The target was the HTH Mu-type domain-containing protein from Enterobacterales.

Target sequence: MNKEWYSAKELVGIGGFPSTPQAINQRAKSEGWRRQRRSGVQGKAVEYHISSFPQEVVDELLARDEQAQYLISSSQPEKVWYSILLQMSEEERQKVTSLILRIGINEFLRRLGD

Starting binder: SSRIMRRMERALERMTDAEKESYVNLAGRVLRLLINPELTLDEIERRIEELMEDFARRNPSPAAREMLEIASEMAQMLFDELARERAAQ

Backbone model:
């Protein structure tokens, strides 16, 4: 496992963690988590180091990383596609999905116009 | 479409895990370019071409080439829709 730094959004609901980023940040402050600012991506995101997390959370993060690697090794296109989306933020997935849906809608409309 | 999916499956069956990882990386980067509102269509197209060339250079196998062709076809469809969307704004 190579990933060691996680944003609050990535930690929501993992193990016994809270279900909102705000609550994650609040817990990080109260417990003194090791943190850094991520430069080059949005410029403002704070990330927390995996060494600060309970073992239950660490175990779940490792299981998800193993799932992603398993999906990449698959010959099934849908699993490979899921692996691509799994690496995106929710905002990025929404933008990508919107673009893909527009292609399908336009193709459907084009076929009706024939 | 099911034809594209069958082409992908056949190519994936012959790719190494390293080639598959490289493809996932390529696809992610291409998609991120297409949704970047700060880039012009010309910049997006040029950067996608550079990424495709880099993938081809690093993954010369016939199976990886077939996957690259599929990626290029899909990227063209997405690019055309992006261009249509921006023209409507």
């Amino acid at each position: 496992m190579n990933k060691e730094w996680y944003s609050a959004k990535e930690l929501v609901g993992i193990g016994g963690f809270p279900s909102t980023p705000q609550a994650i940040n609040q817990r990080a402050k109260s417990e003194g988590w090791r943190r850094q600012r991520r430069s080059g991506v949005q410029g403002k995101a704070v990330e927390y180091h995996i060494s600060s997390f309970p073992q239950e959370v660490v175990d779940e993060l490792l299981a998800r990383d193993e799932q992603a690697q398993y999906l990449i090794s698959s010959s099934q296109p849908e699993k490979v596609w899921y692996s691509i989306l799994l690496q995106m933020s929710e905002e990025e997935r929404q933008k990508v999905t919107s673009l893909i849906l527009r292609i399908g809608i336009n193709e459907f409309l084009r076929r009706l116009g024939d | 479409s099911s034809r594209i999916m069958r082409r992908m499956e056949r190519a994936l069956e012959r790719m190494t895990d390293a080639e598959k990882e490289s493809y996932v990386n390529l696809a992610g980067r291409v998609l991120r370019l297409l949704i970047n509102p700060e880039l012009t269509l010309d910049e997006i197209e040029r950067r996608i071409e550079e990424l495709m060339e880099d993938f081809a250079r690093r993954n010369p196998s016939p199976a990886a080439r077939e996957m690259l062709e599929i990626a290029s076809e899909m990227a063209q469809m997405l690019f055309d829709e992006l261009a249509r969307e921006r023209a409507a704004q």

All structures and binding outcomes described here were computed predictions, not measurements.

The first step, L78F, replaced a helix 4 leucine that lay against target Leu99, Ile100 and Ile103. The predicted outcome for target engagement was essentially no change, and the starting design remained the incumbent. Phe78 touched the same residues, suggesting that this hydrophobic patch accepted a ring without benefiting from it.

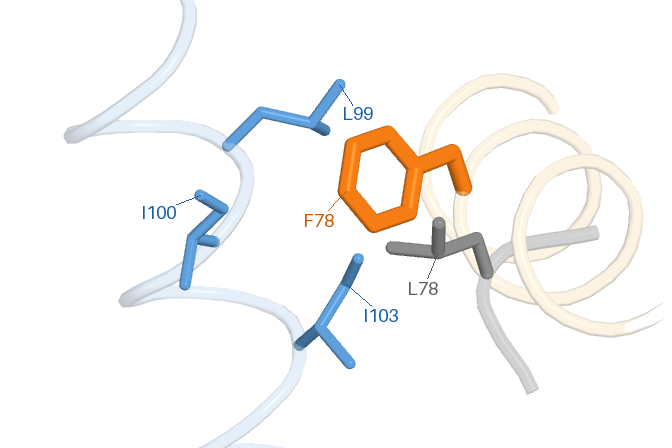
L78F is shown with the old side chain in gray, the new one in orange, and target Leu99, Ile100 and Ile103 in blue. Only one of the repeated predictions is pictured each time, with dashes for its possible hydrogen bonds; a bond that most other predictions lack is treated as absent in the text.

L12N and D17L came next. Binder Leu12, in helix 1, had contacted target Ser75, Pro77 and Val80, and Asp17, in helix 2, target Ser73. The pair pushed predicted binding downward. No reliable pose emerged, but placing a polar amide against nonpolar side chains was a plausible cause.

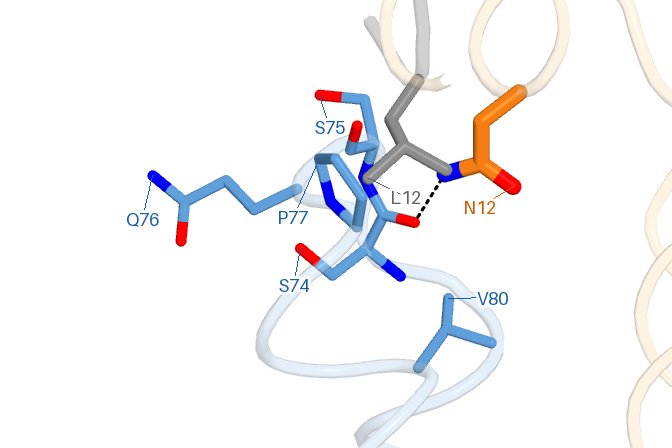
L12N is shown beside target Ser75, Pro77 and Val80.

A27D and E81L changed a helix 2 alanine resting on target Ile84 and a helix 4 glutamate salt-bridged to target Arg102. With both introduced, modelled binding held steady, and neither was kept. Asp27 also reached target Trp81, while Leu81 lost the bridge but still met target Leu99, Arg102 and Ile103. Nonpolar packing may have offset the lost charge pair.

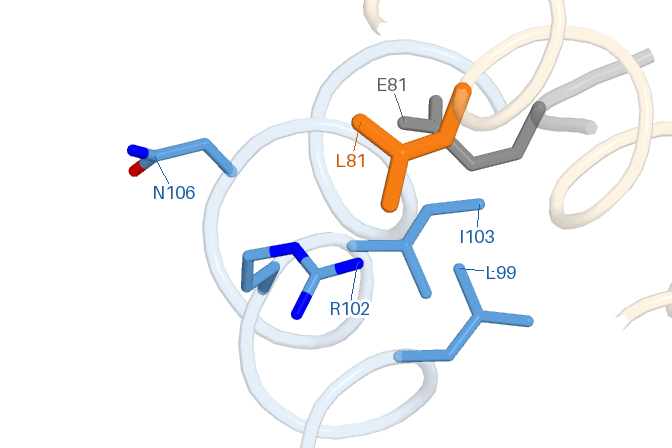
E81L is shown with target Leu99, Arg102 and Ile103.

E73R reversed the charge of a helix 4 residue that had no stable target contact. The result was an improvement in predicted engagement, and the variant became the incumbent. Arg73 hydrogen-bonded to the backbone of target Arg111, Leu112 and Asp114 and lay against Asp114. A long, positive hydrogen-bond donor probably suited this acidic chain end better than glutamate.

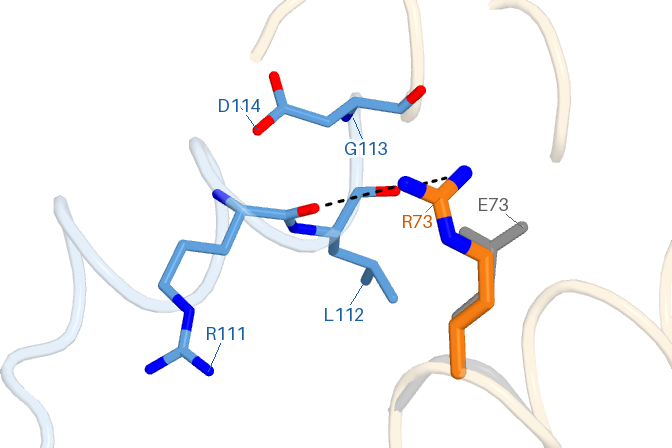
E73R is shown near target Arg111, Leu112 and Asp114, with the old binder laid onto the new pose.

I4Q and E13D altered helix 1, where Ile4 touched target Leu112 and Gly113, and Glu13 touched target Ser75. Together they drove computed binding sharply downward. The binder could not be placed with confidence, so the loss of a nonpolar contact with target Leu112 was only a candidate explanation.

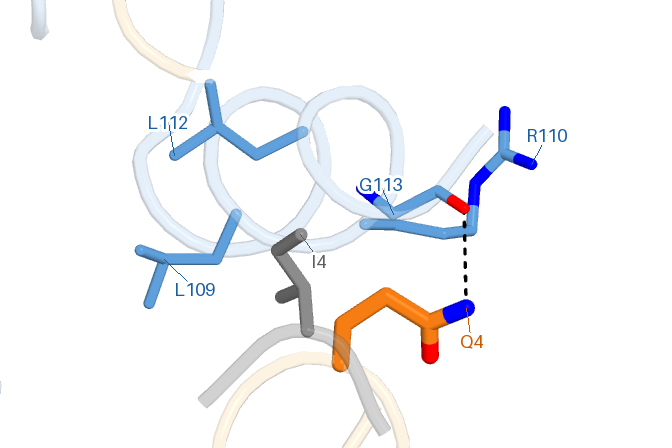
I4Q is shown beside target Leu112 and Gly113.

The next step combined I35E and I70M. Binder Ile35, in helix 2, sat against target Glu92, Lys95 and Val96, while Ile70, in helix 4, grazed target Leu112. When both entered the incumbent, predicted binding declined steeply. No dependable pose was obtained, although a carboxylate beside target Glu92 and Val96 could have brought both repulsion and a desolvation cost.

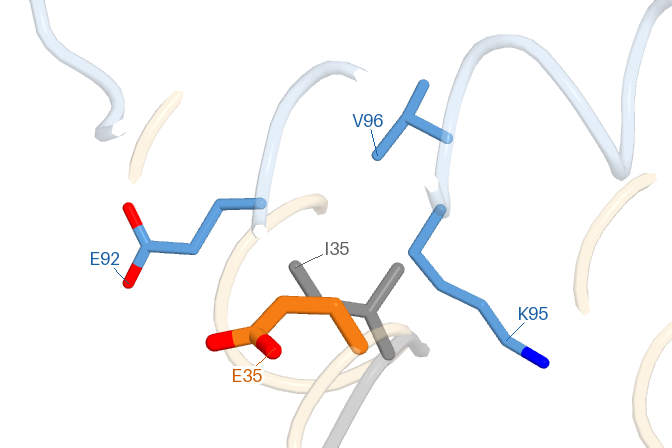
I35E is shown with target Glu92, Lys95 and Val96.

M77V and L82V shortened two helix 4 side chains. Met77 had contacted target Phe108, Arg111 and Leu112, and Leu82 had only brushed target Leu99. The outcome was better modelled engagement, and both were carried forward. Val77 retained target Phe108 and Arg111, and Val82 settled against target Leu99, although some packing was lost elsewhere. Compact side chains may have seated the helix better, but neither substitution was tested alone.

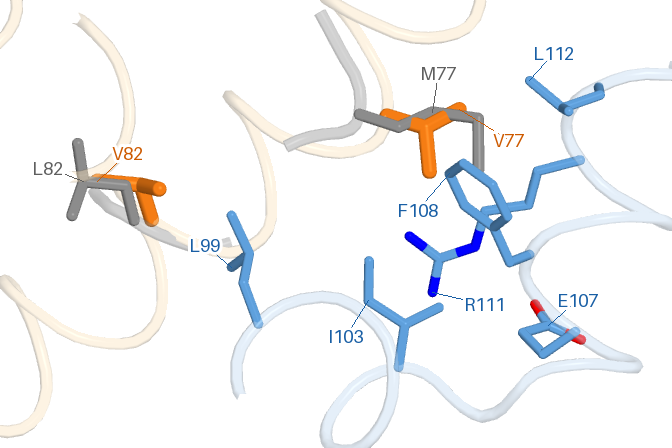
M77V and L82V are shown with target Leu99, Phe108, Arg111 and Leu112.

R47V replaced a helix 3 arginine in marginal contact with target Val41. It moved predicted binding essentially nowhere and was not retained. Val47 made no persistent target contact, consistent with a peripheral position.

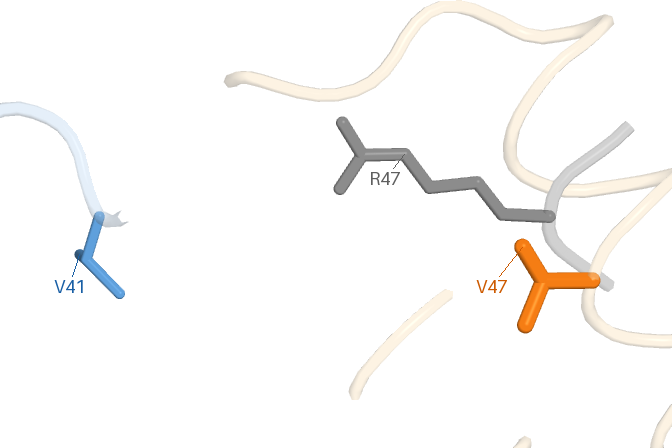
R47V is shown with target Val41.

E21Q neutralized a helix 2 glutamate that skimmed target Ile72. On its introduction, computed binding held steady, and the incumbent stood. Gln21 touched target Gln69 and Ile72 only lightly, so the charge here probably mattered little.

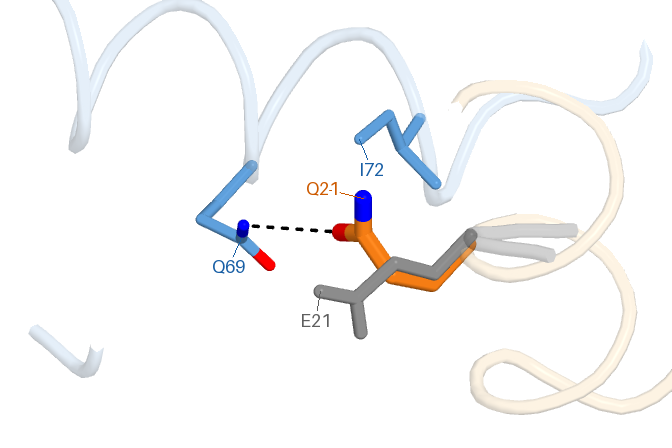
E21Q is shown beside target Gln69 and Ile72.

D17W put a large ring in place of the aspartate that touched target Ser73. Predicted engagement showed no appreciable change, and the substitution was dropped. Trp17 spread across target Gln69, Ile72 and Ser73, but the wider contact brought no evident benefit.

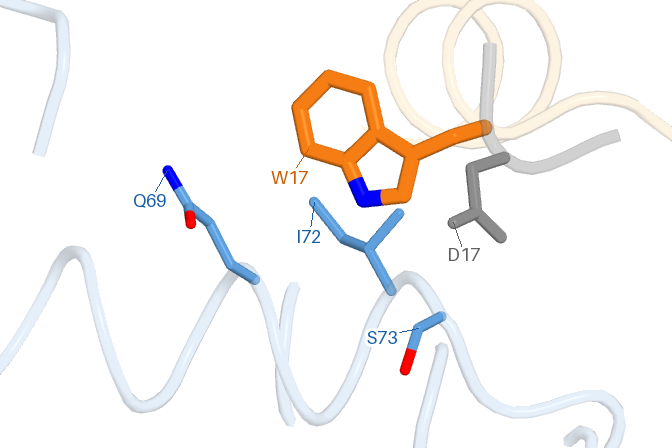
D17W is shown with target Gln69, Ile72 and Ser73.

E9T and M74L changed Glu9, which lay on target Pro77, and Met74, which reached from helix 4 to target Phe108 and Leu112. The pair pushed modelled binding downward. Thr9 only grazed target Ser75 and Pro77, whereas Leu74 kept the methionine's partners. Either looser helix 1 packing or a poorer fit of leucine could have been responsible.

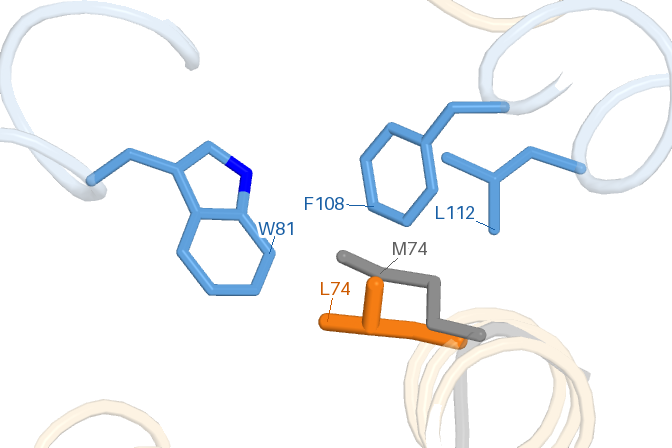
M74L is shown with target Trp81, Phe108 and Leu112.

M74F changed the same methionine on its own. When it was introduced, predicted binding declined. Phe74 kept contact with target Leu112 but not Phe108, suggesting that a rigid ring fitted this site less well than a flexible chain.

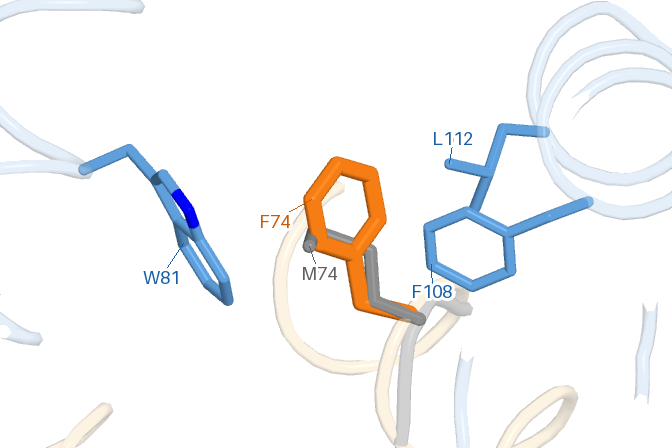
M74F is shown with target Trp81, Phe108 and Leu112.

L12A and V77A trimmed Leu12, which rested on target Ser75, Pro77 and Val80, and Val77, which met target Phe108 and Arg111. The outcome was a large loss in computed engagement, with no trustworthy pose. Removing hydrophobic bulk from both helices was a likely cause, although the two effects could not be separated.

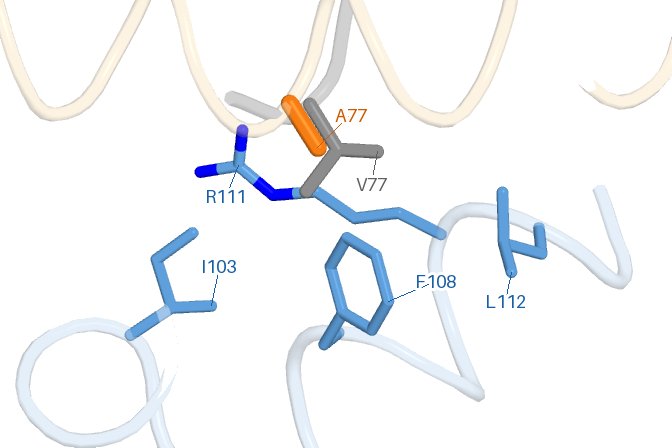
V77A is shown with target Ile103, Phe108, Arg111 and Leu112.

E9R and A56L replaced the glutamate on target Pro77 and a helix 3 alanine with no lasting target contact. They left predicted binding about where it was and were not kept. Arg9 still lay on target Pro77, perhaps through its aliphatic stem, and Leu56 gained no steady partner.

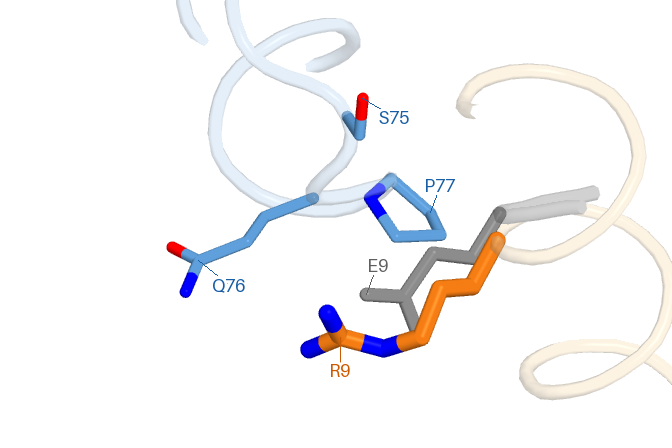
E9R is shown beside target Ser75, Gln76 and Pro77.

Y23R and M74W replaced a helix 2 tyrosine that lightly touched target Val80 and the methionine on target Phe108 and Leu112. With both present, modelled binding fell sharply. Arg23 skimmed target Val80 and Ile84, and Trp74 added target Trp81, but binder Glu13, Asp17 and Lys20 lost contacts along target Ser73 to Ser75. The bulky ring may have shifted the binder, or the new charge may have suited its nonpolar surroundings poorly.

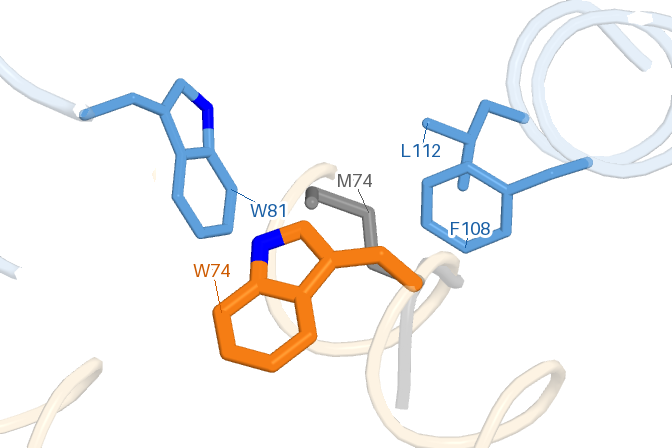
M74W is shown with target Trp81, Phe108 and Leu112.

D17L was then paired with G28P in helix 2. Asp17 had touched target Ser73, and Gly28 had scarcely reached target Ile84 and Met88. Predicted engagement improved, and the variant became the incumbent. Leu17 contacted target Ile72 and Ser73, and Pro28 sat against target Ile84 and Met88. Binder Tyr23 and Met74 also gained packing with target Val80 and Trp81, respectively. Added nonpolar contact probably helped, despite proline's usual cost in a helix, but neither substitution could be credited alone.

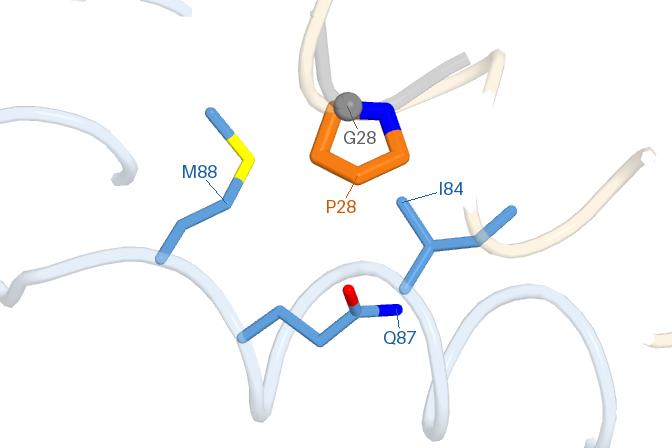
G28P is shown with target Ile84, Gln87 and Met88.

M5H and M74I changed Met5, which lay on target Pro77 from helix 1, and Met74, now against target Trp81 and Leu112. They moved computed binding neither up nor down appreciably and were not adopted. His5 kept its packing and hydrogen-bonded to target Glu78, while Ile74 lost target Trp81. The effects may have been small or may have cancelled.

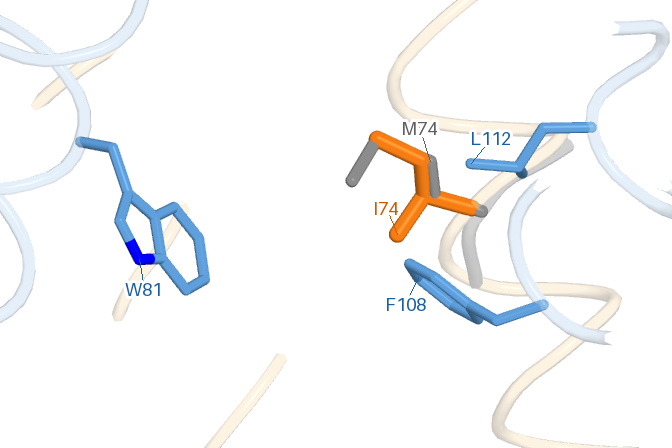
M74I is shown with target Trp81, Phe108 and Leu112.

The best design overall carried D17L, G28P, E73R, M77V and L82V. Its predicted binding was far better than that of the start, and its interface was modelled with confidence.

Final binder: SSRIMRRMERALERMTLAEKESYVNLAPRVLRLLINPELTLDEIERRIEELMEDFARRNPSPAAREMLEIASRMAQVLFDEVARERAAQ

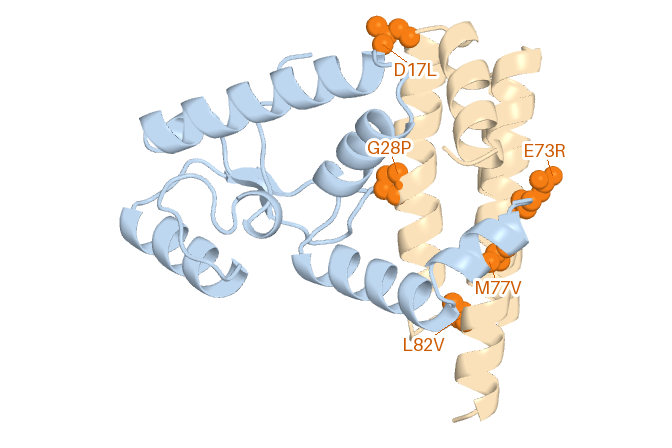
The final complex is shown with the target in pale blue, the binder in pale orange, and the side chains that differ from the start as orange spheres.

Overall, the predictions favored a largely nonpolar interface carried by binder helices 1, 2 and 4. In helix 1, this meant sizeable aliphatic side chains, with Ile4 on target Leu112 and Leu12 on target Pro77 and Val80. In helix 2, it meant Leu17 and Pro28 together, alongside Val24, Leu31 and Ile35, covering target Ile72, Trp81, Ile84, Met88 and Val96. Helix 4 fared best with flexible Met74 near target Leu112, a hydrophobic residue at 78, and compact valines at 77 and 82 facing target Phe108 and Leu99.

Among polar positions, the predictions favored arginine over glutamate at binder position 73, although in the final model it only packed against target Leu112. Binder Lys20 hydrogen-bonded to the target backbone, and binder Arg32 and Glu85 formed salt bridges with target Glu92 and Arg102, respectively. Substitutions at binder positions 21, 47 and 56 made little difference. The predictions disfavored aromatic rings at binder position 74 and, on the weaker evidence of paired substitutions, polar residues at 4, 12 and 35, arginine at 23, and alanine at 12 and 77.